# Substitutions in a nanobody against antibiotic biosynthesis monooxygenase

The target was antibiotic biosynthesis monooxygenase from Alphaproteobacteria.

Target sequence: MFGLISKLAAKEGQRDVLITLIMQGADVMPGCISYVVAMDADNANEIWITEVWDSAESHAASLQLPSVAASIQQAMPLIDMTAESLQKKTTPVGGRGVG

Starting nanobody, numbered sequentially along the chain: QVQLQESGGGLVAAGGSLRLSCAASGNLRNIRAVGWYRQAPGKERELVASISSDGDTNYADSVKGRFTISRDNAKNTVYLAMASLKPEDTAVYYCAAAFILFYAGDNMDERLASYWGQGTQVTVSS

The two are predicted to dock like this:
């Protein structure tokens, strides 16, 4: 299993719209086991995404799906690219909701 | 905001060399990879080479062994050293950068590139 924990920020007032676009892109992604989008509890612009995939290759392939690419292109203008983002690679070993 | 500025293009004879520079400024912590694309007239834009923040490189088959991508972190600049140039290398060369969440698999997808330079012309005469 291959995991990612990510944080990004929306532009002011755009977090709800950005989450909608992310969820649309995540609707059908072969090899995705879990895809959780969360609002940061303290920062009104920040979003956390926790992902579990069957492999790193399945995640990389998902970025090439037309539906995912289209959602990313719509989402890009809503992302605050001046804020610091992060993405951590993980190795999921199990847990409730994961296989 | 990340800004990218290319330089180093020009006219060169076949068999010659050029070095392109892509100077980056702004919030560079959000960048996972920088790549060079090229577009010849009437052709689709294609990835030429890319380098990730971890130093992993990727090259198009048509340029392997002739082109070298490198990065100078102190100057926030990515270079494309082009040697043994051929007339088919004639194109506008674009620098592009990928946002940290839009890069995977050591390949840089043009549709997911978040920042683009204005382009620099390379012309190789026979």
């Amino acid at each position: 299993m291959f995991g990612l924990i990510s944080k990004l920020a929306a532009k002011e007032g755009q977090r709800d719209v950005l989450i909608t676009l992310i969820m649309q892109g995540a609707d059908v992604m072969p090899g995705c086991i879990s895809y959780v989008v969360a609002m940061d509890a303290d920062n009104a612009n920040e979003i956390w995404i926790t992902e579990v995939w069957d492999s790193a290759e399945s995640h990389a392939a998902s970025l090439q799906l037309p539906s995912v690419a289209a959602s990313i292109q719509q989402a890009m203008p809503l992302i605050d690219m001046t804020a610091e983002s992060l993405q951590k690679k993980t190795t999921p070993v199990g847990g409730r909701g994961v296989g | 905001q990340v800004q990218l500025q290319e330089s180093g293009g020009g006219l060169v004879a076949a068999g010659g060399s050029l070095r392109l520079s892509c100077a980056a400024s702004g919030n560079l912590r959000n960048i996972r990879a920088v790549g060079w694309y090229r577009q010849a007239p009437g052709k689709e834009r294609e990835l030429v080479a890319s380098i990730s923040s971890d130093g992993d490189t990727n090259y198009a088959d048509s340029v392997k062994g002739r082109f070298t991508i490198s990065r100078d972190n102190a100057k926030n600049t990515v270079y494309l050293a082009m040697a043994s140039l051929k007339p088919e290398d004639t194109a506008v060369y674009y620098c592009a950068a990928a946002f940290i969440l839009f890069y995977a698999g050591d390949n840089m997808d043009e549709r997911l590139a978040s920042y683009w330079g204005q382009g620099t012309q390379v012309t190789v005469s026979s």

Every structure here was modeled, and every binding outcome is a prediction drawn from those models, not a measurement.

## Ala113→Val

Ala113→Val, in the binder's CDR3 loop, was favored by the calculation. Both side chains only grazed target Met76, so the benefit may have been indirect: binder Asn30 now rested against target Ser85, and binder Arg111 against target Ala69. This candidate became the reference, the best design so far and the basis for comparison.

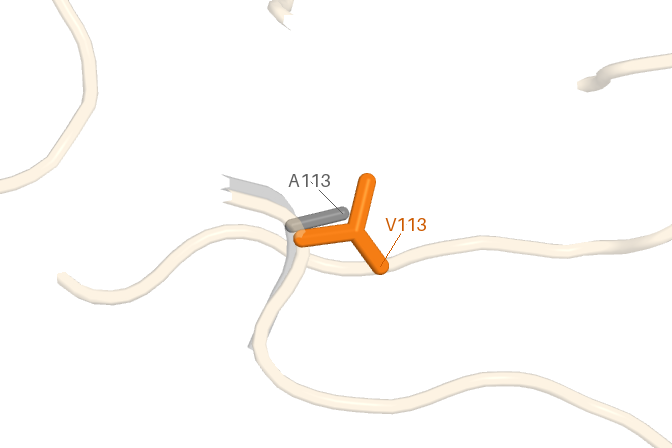
Ala113→Val, with the old side chain gray and the new one orange; target residues, blue in close-ups, are too distant to appear here. In every panel, a dashed line is a polar contact in that particular model; the description keeps to bonds found in a majority of the models.

## Leu112→Phe

With Leu112→Phe in CDR3, predicted binding was weaker. The ring kept leucine's contacts with target Leu63, Ala69 and Ile72 and added Gln73, but neighboring binder Arg111 lost its hold on target Gln64, Ala69 and Gln73. The extra bulk probably displaced that neighbor, and leucine stayed.

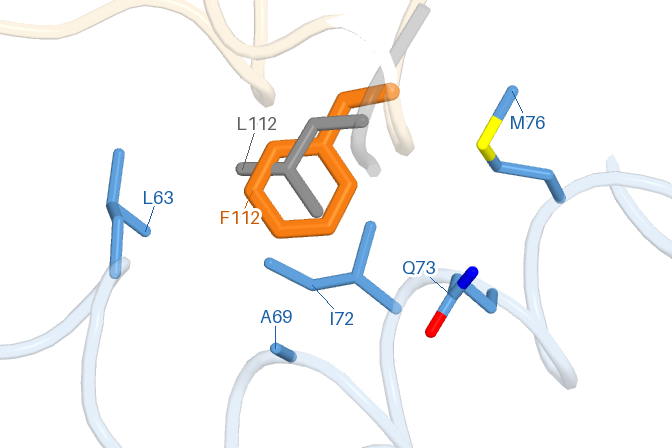
Leu112→Phe beside target Leu63, Ala69, Ile72 and Gln73.

## Ile100→Pro

Ile100→Pro in CDR3 was predicted to destabilize the complex. Isoleucine had lain against Leu86 and Gln87 on a target strand. Proline kept Gln87 and formed a backbone hydrogen bond to it, but lost Leu86. New polar contacts, here and elsewhere, apparently could not replace isoleucine's hydrophobic packing.

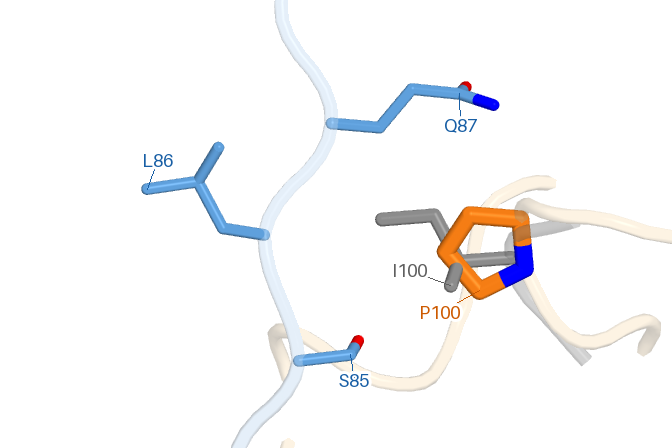
Ile100→Pro beside target Ser85, Leu86 and Gln87.

## Arg111→Leu

The calculation strongly disfavored Arg111→Leu in CDR3. Arginine had hydrogen-bonded to the backbone of target Gln64 and, through its own backbone, to target Gln73. Leucine retained only the contact with target Ala69, and binder Ile100 came off the target strand. Those hydrogen bonds may have steadied the whole loop.

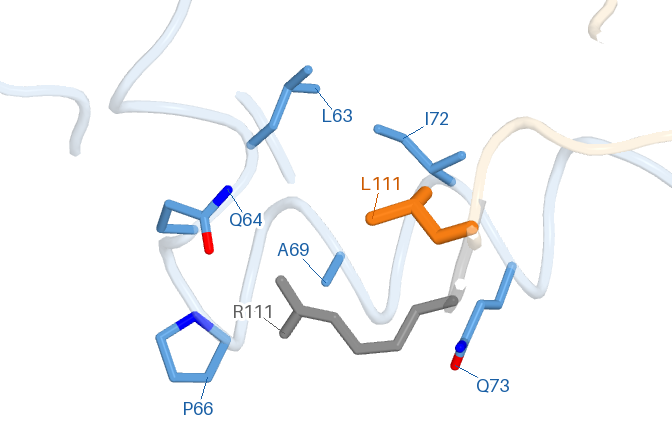
Arg111→Leu with target Gln64, Ala69 and Gln73.

## Phe99→His + Leu101→Pro

Predicted binding was far weaker for Phe99→His + Leu101→Pro. In CDR3, Phe99 had covered target Ile79, Met81 and Ser85, while Leu101 met target Ser6 and Leu8. The candidate could not be placed reliably on the target. Histidine is more polar and proline restricts the backbone, so either could have been responsible.

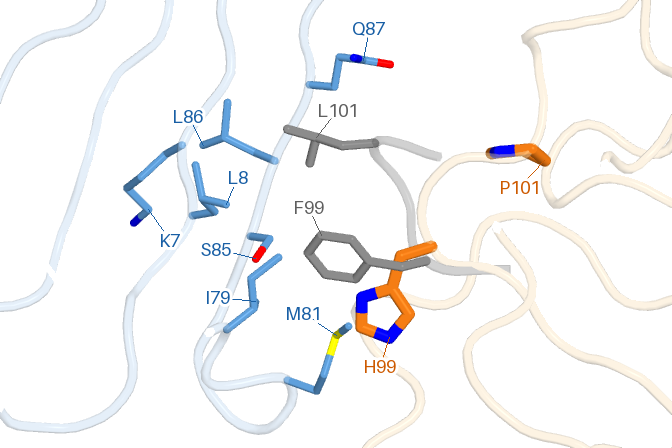
Phe99→His + Leu101→Pro laid onto the earlier design's pose, near target Leu8, Ile79, Met81 and Ser85.

## Asp106→Gly + Asn107→Ile

Asp106→Gly + Asn107→Ile was predicted to stabilize the complex, and both substitutions entered the reference. Neither CDR3 position had touched the target consistently, and afterward only Ile107 brushed target Gln64. The contacts did not explain the gain or reveal which substitution mattered.

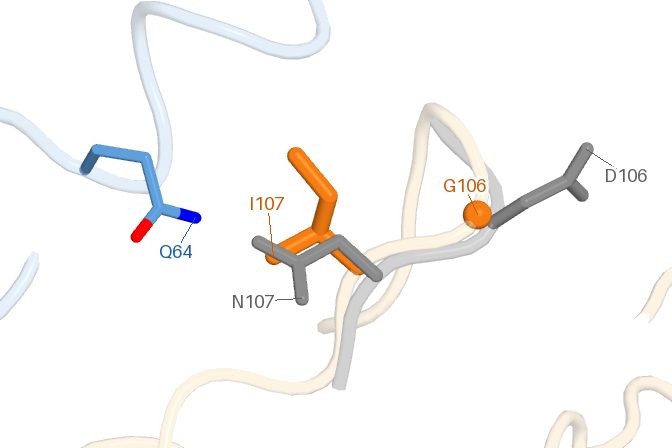
Asp106→Gly + Asn107→Ile near target Gln64.

## Phe99→Tyr

Phe99→Tyr left predicted binding essentially unchanged and was not kept. The ring still sat against target Ile79, Met81 and Ser85, now with a hydrogen bond to Ser85. A hydroxyl gives up water to make such a bond, which may explain why it brought no clear benefit.

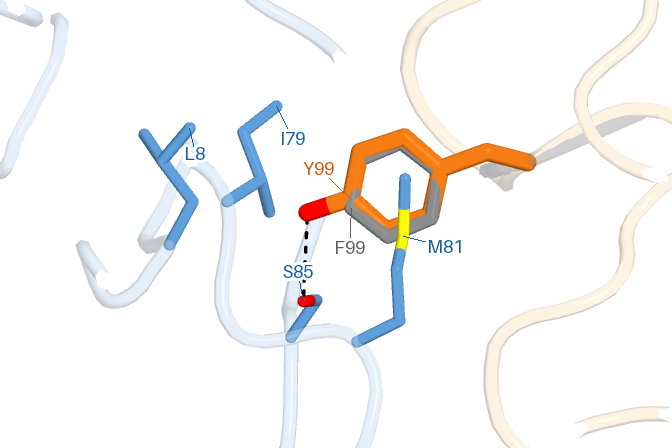
Phe99→Tyr among target Leu8, Ile79, Met81 and Ser85.

## Phe102→Leu

Phe102→Leu in CDR3 made predicted binding much weaker. Phenylalanine had spanned a hydrophobic patch of target Ile72, Met76 and Ile79, whereas leucine reached Leu63 and Ile72. Binder Asn27 also lost its hydrogen bond to target Thr82. Leucine, although hydrophobic, seemed too small to cover the patch.

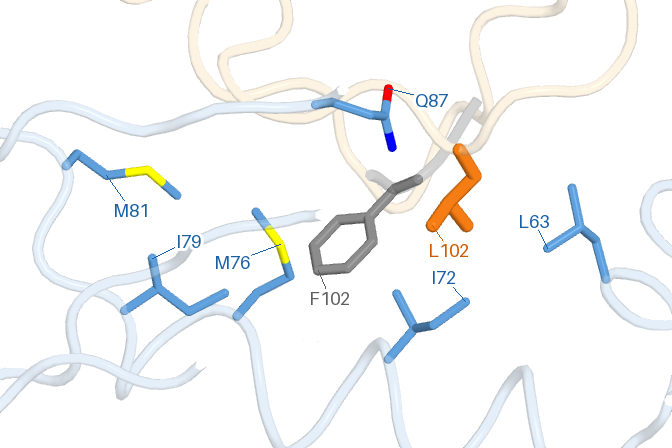
Phe102→Leu with target Leu63, Ile72, Met76 and Ile79.

## Ile100→Ser

Ile100→Ser was heavily disfavored by the calculation. Serine scarcely reached target Gln87, where isoleucine had rested. Binder Asn30 lost its bonds to the backbone of target Met81 and Ser85, and binder Phe99 left target Ile79. As with proline, the result suggested that isoleucine's larger nonpolar side chain helped seat this region.

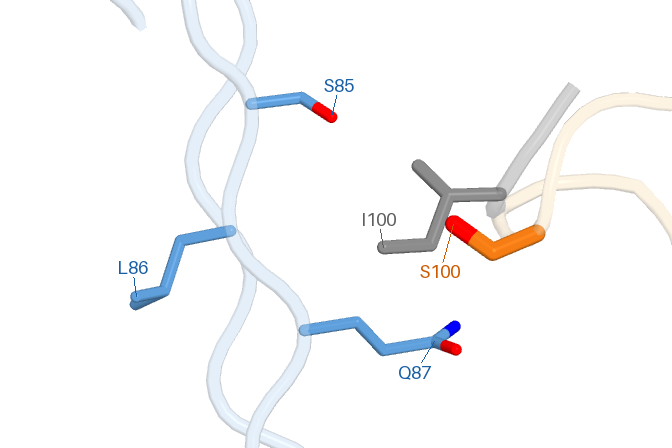
Ile100→Ser beside target Ser85, Leu86 and Gln87.

## Leu112→Val

Leu112→Val was predicted to destabilize the complex. The shorter valine still touched target Ala69 and Ile72 but no longer reached Leu63. Since the larger phenylalanine had also fared worse, leucine appeared to match the space against these target helices.

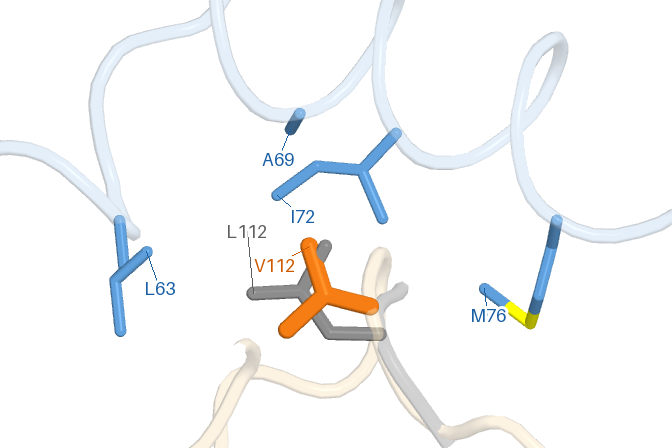
Leu112→Val with target Leu63, Ala69 and Ile72.

## Asn30→Arg + Tyr103→Asp

For Asn30→Arg + Tyr103→Asp, predicted binding was far weaker. Asn30 in CDR1 had hydrogen-bonded to the backbone of target Met81, Ala83 and Ser85, while Tyr103 in CDR3 only skimmed target Leu63. No dependable arrangement emerged for the candidate. Arginine's bulk or aspartate's charge near a nonpolar surface might have been responsible, but their effects were not separated.

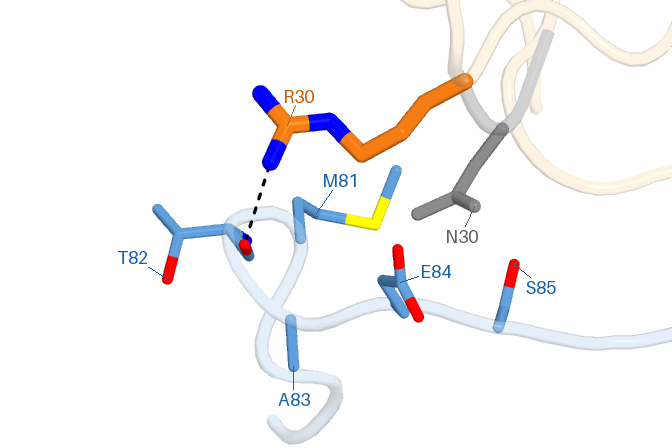
Asn30→Arg beside target residues Met81 through Ser85.

## Arg111→Trp

Arg111→Trp was predicted to destabilize the complex greatly. Tryptophan leaned on target Ile72 and Gln73 without arginine's hydrogen bonds, and binder Leu112 lost target Leu63, Ala69 and Ile72. Like leucine before it, this hydrophobic replacement seemed unable to anchor the loop as arginine had.

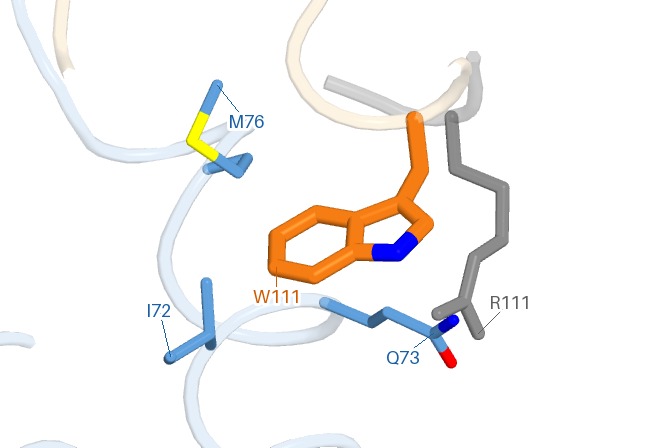
Arg111→Trp, with the old binder laid onto the new pose, near target Ile72, Gln73 and Met76.

## Ala104→Phe

The calculation sharply disfavored Ala104→Phe in CDR3. Alanine's methyl group had sat against target Ala60; the ring went instead to target Leu4, His59 and Leu63. Binder Leu101 and Leu112 also changed partners, suggesting that making room for the ring disturbed the loop's fit.

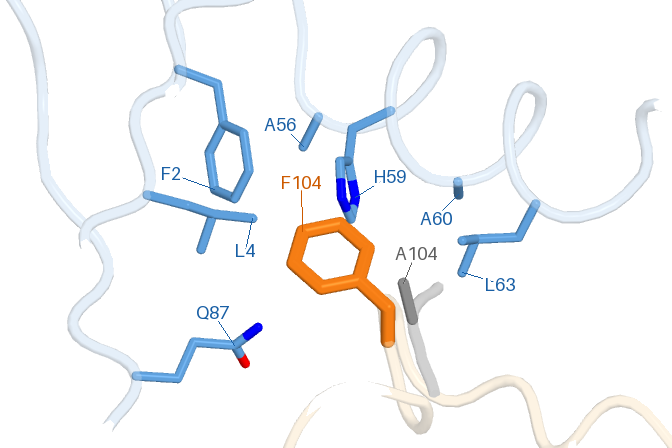
Ala104→Phe among target Leu4, His59, Ala60 and Leu63.

## Tyr115→Trp

With Tyr115→Trp in CDR3, predicted binding was stronger, and the candidate became the reference. Tyrosine had only grazed target Met81, whereas the broader indole settled against it, a good partner for methionine's nonpolar side chain. In CDR1, Asn27 and Arg32 gained hydrogen bonds to target Ala83 and Gln87, respectively, and Arg29 formed a salt bridge with target Glu84. These may have contributed too.

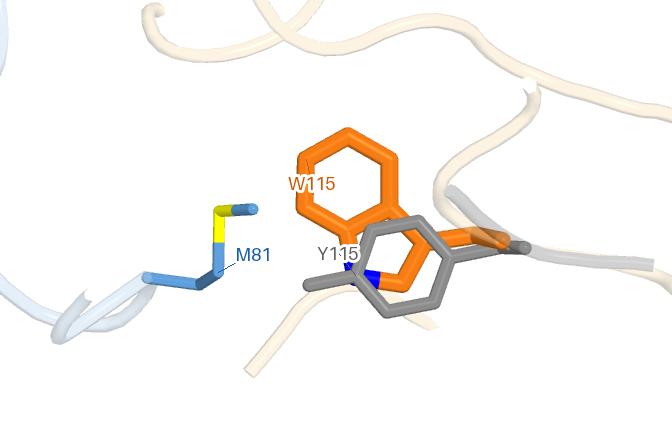
Tyr115→Trp beside target Met81.

## Arg32→Gly

The calculation was indifferent to Arg32→Gly in CDR1, so arginine stayed. Glycine gave up the hydrogen bond to target Gln87, and binder Arg111 lost contact with target Ala69. Neither interaction seemed to contribute much here.

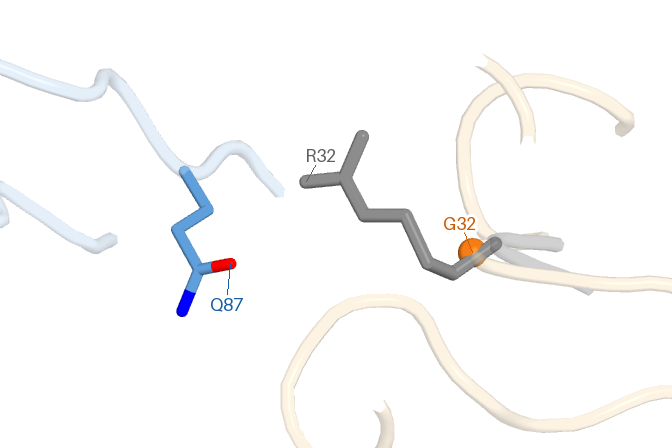
Arg32→Gly beside target Gln87.

## Asn30→Gln

After Asn30→Gln, predicted binding was about the same, and the reference was retained. The longer amide lost the backbone of target Met81 and Ala83 but kept that of Ser85, adding a bond to its side chain and packing against it. The new interactions plausibly offset the lost ones.

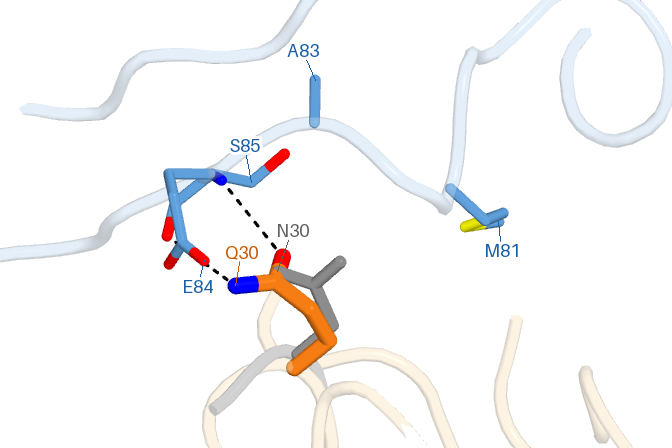
Asn30→Gln with target Met81, Ala83, Glu84 and Ser85.

## Phe102→Trp + Ala104→Tyr

Phe102→Trp + Ala104→Tyr gave much weaker predicted binding. Tryptophan preserved the contacts with target Ile72, Met76 and Ile79, while tyrosine left target Ala60 for Phe2, Ala56, His59 and Lys89. The resemblance to Ala104→Phe made bulk at position 104 a plausible cause, although tryptophan was never tested alone.

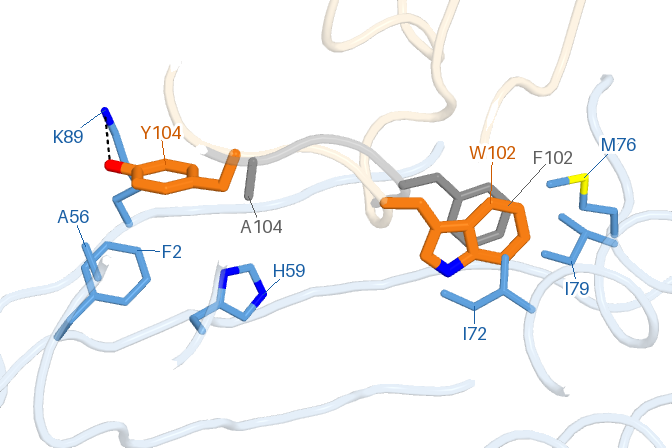
Phe102→Trp + Ala104→Tyr with target Phe2, Ala56, His59, Ile72, Met76, Ile79 and Lys89.

## Ala113→Val + Asp106→Gly + Asn107→Ile + Tyr115→Trp

The best design overall carried these four substitutions, and its predicted binding was far stronger than that of the starting nanobody.

Final sequence: QVQLQESGGGLVAAGGSLRLSCAASGNLRNIRAVGWYRQAPGKERELVASISSDGDTNYADSVKGRFTISRDNAKNTVYLAMASLKPEDTAVYYCAAAFILFYAGGIMDERLVSWWGQGTQVTVSS

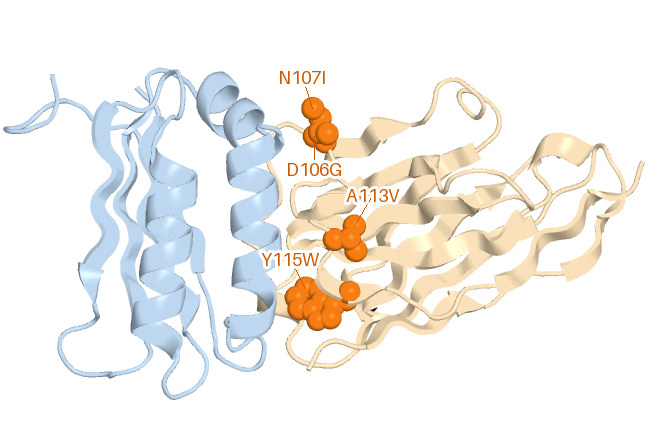
The whole final complex, with the target pale blue, the binder pale orange and the side chains that differ from the start as orange spheres.

The predictions favored a CDR3 with closely fitted hydrophobic side chains: an aromatic ring at 99 against target Ile79 and Met81, isoleucine at 100 along target Leu86 and Gln87, and phenylalanine at 102 across target Ile72, Met76 and Ile79. They also preferred small alanine at 104, leucine at 112 against the target helices, and tryptophan at 115 on target Met81. Valine at 113 and the Gly106 and Ile107 pair were favored despite little direct contact.

Among the binder's polar residues, the calculation favored arginine at 111 bonded to the backbone of target Gln64, accepted either amide at 30 beside target Ser85, and did not require Arg32. It argued against aromatic bulk at 104, smaller side chains at 100 or 102, resizing 112 and making 111 hydrophobic, even when such substitutions brought new contacts.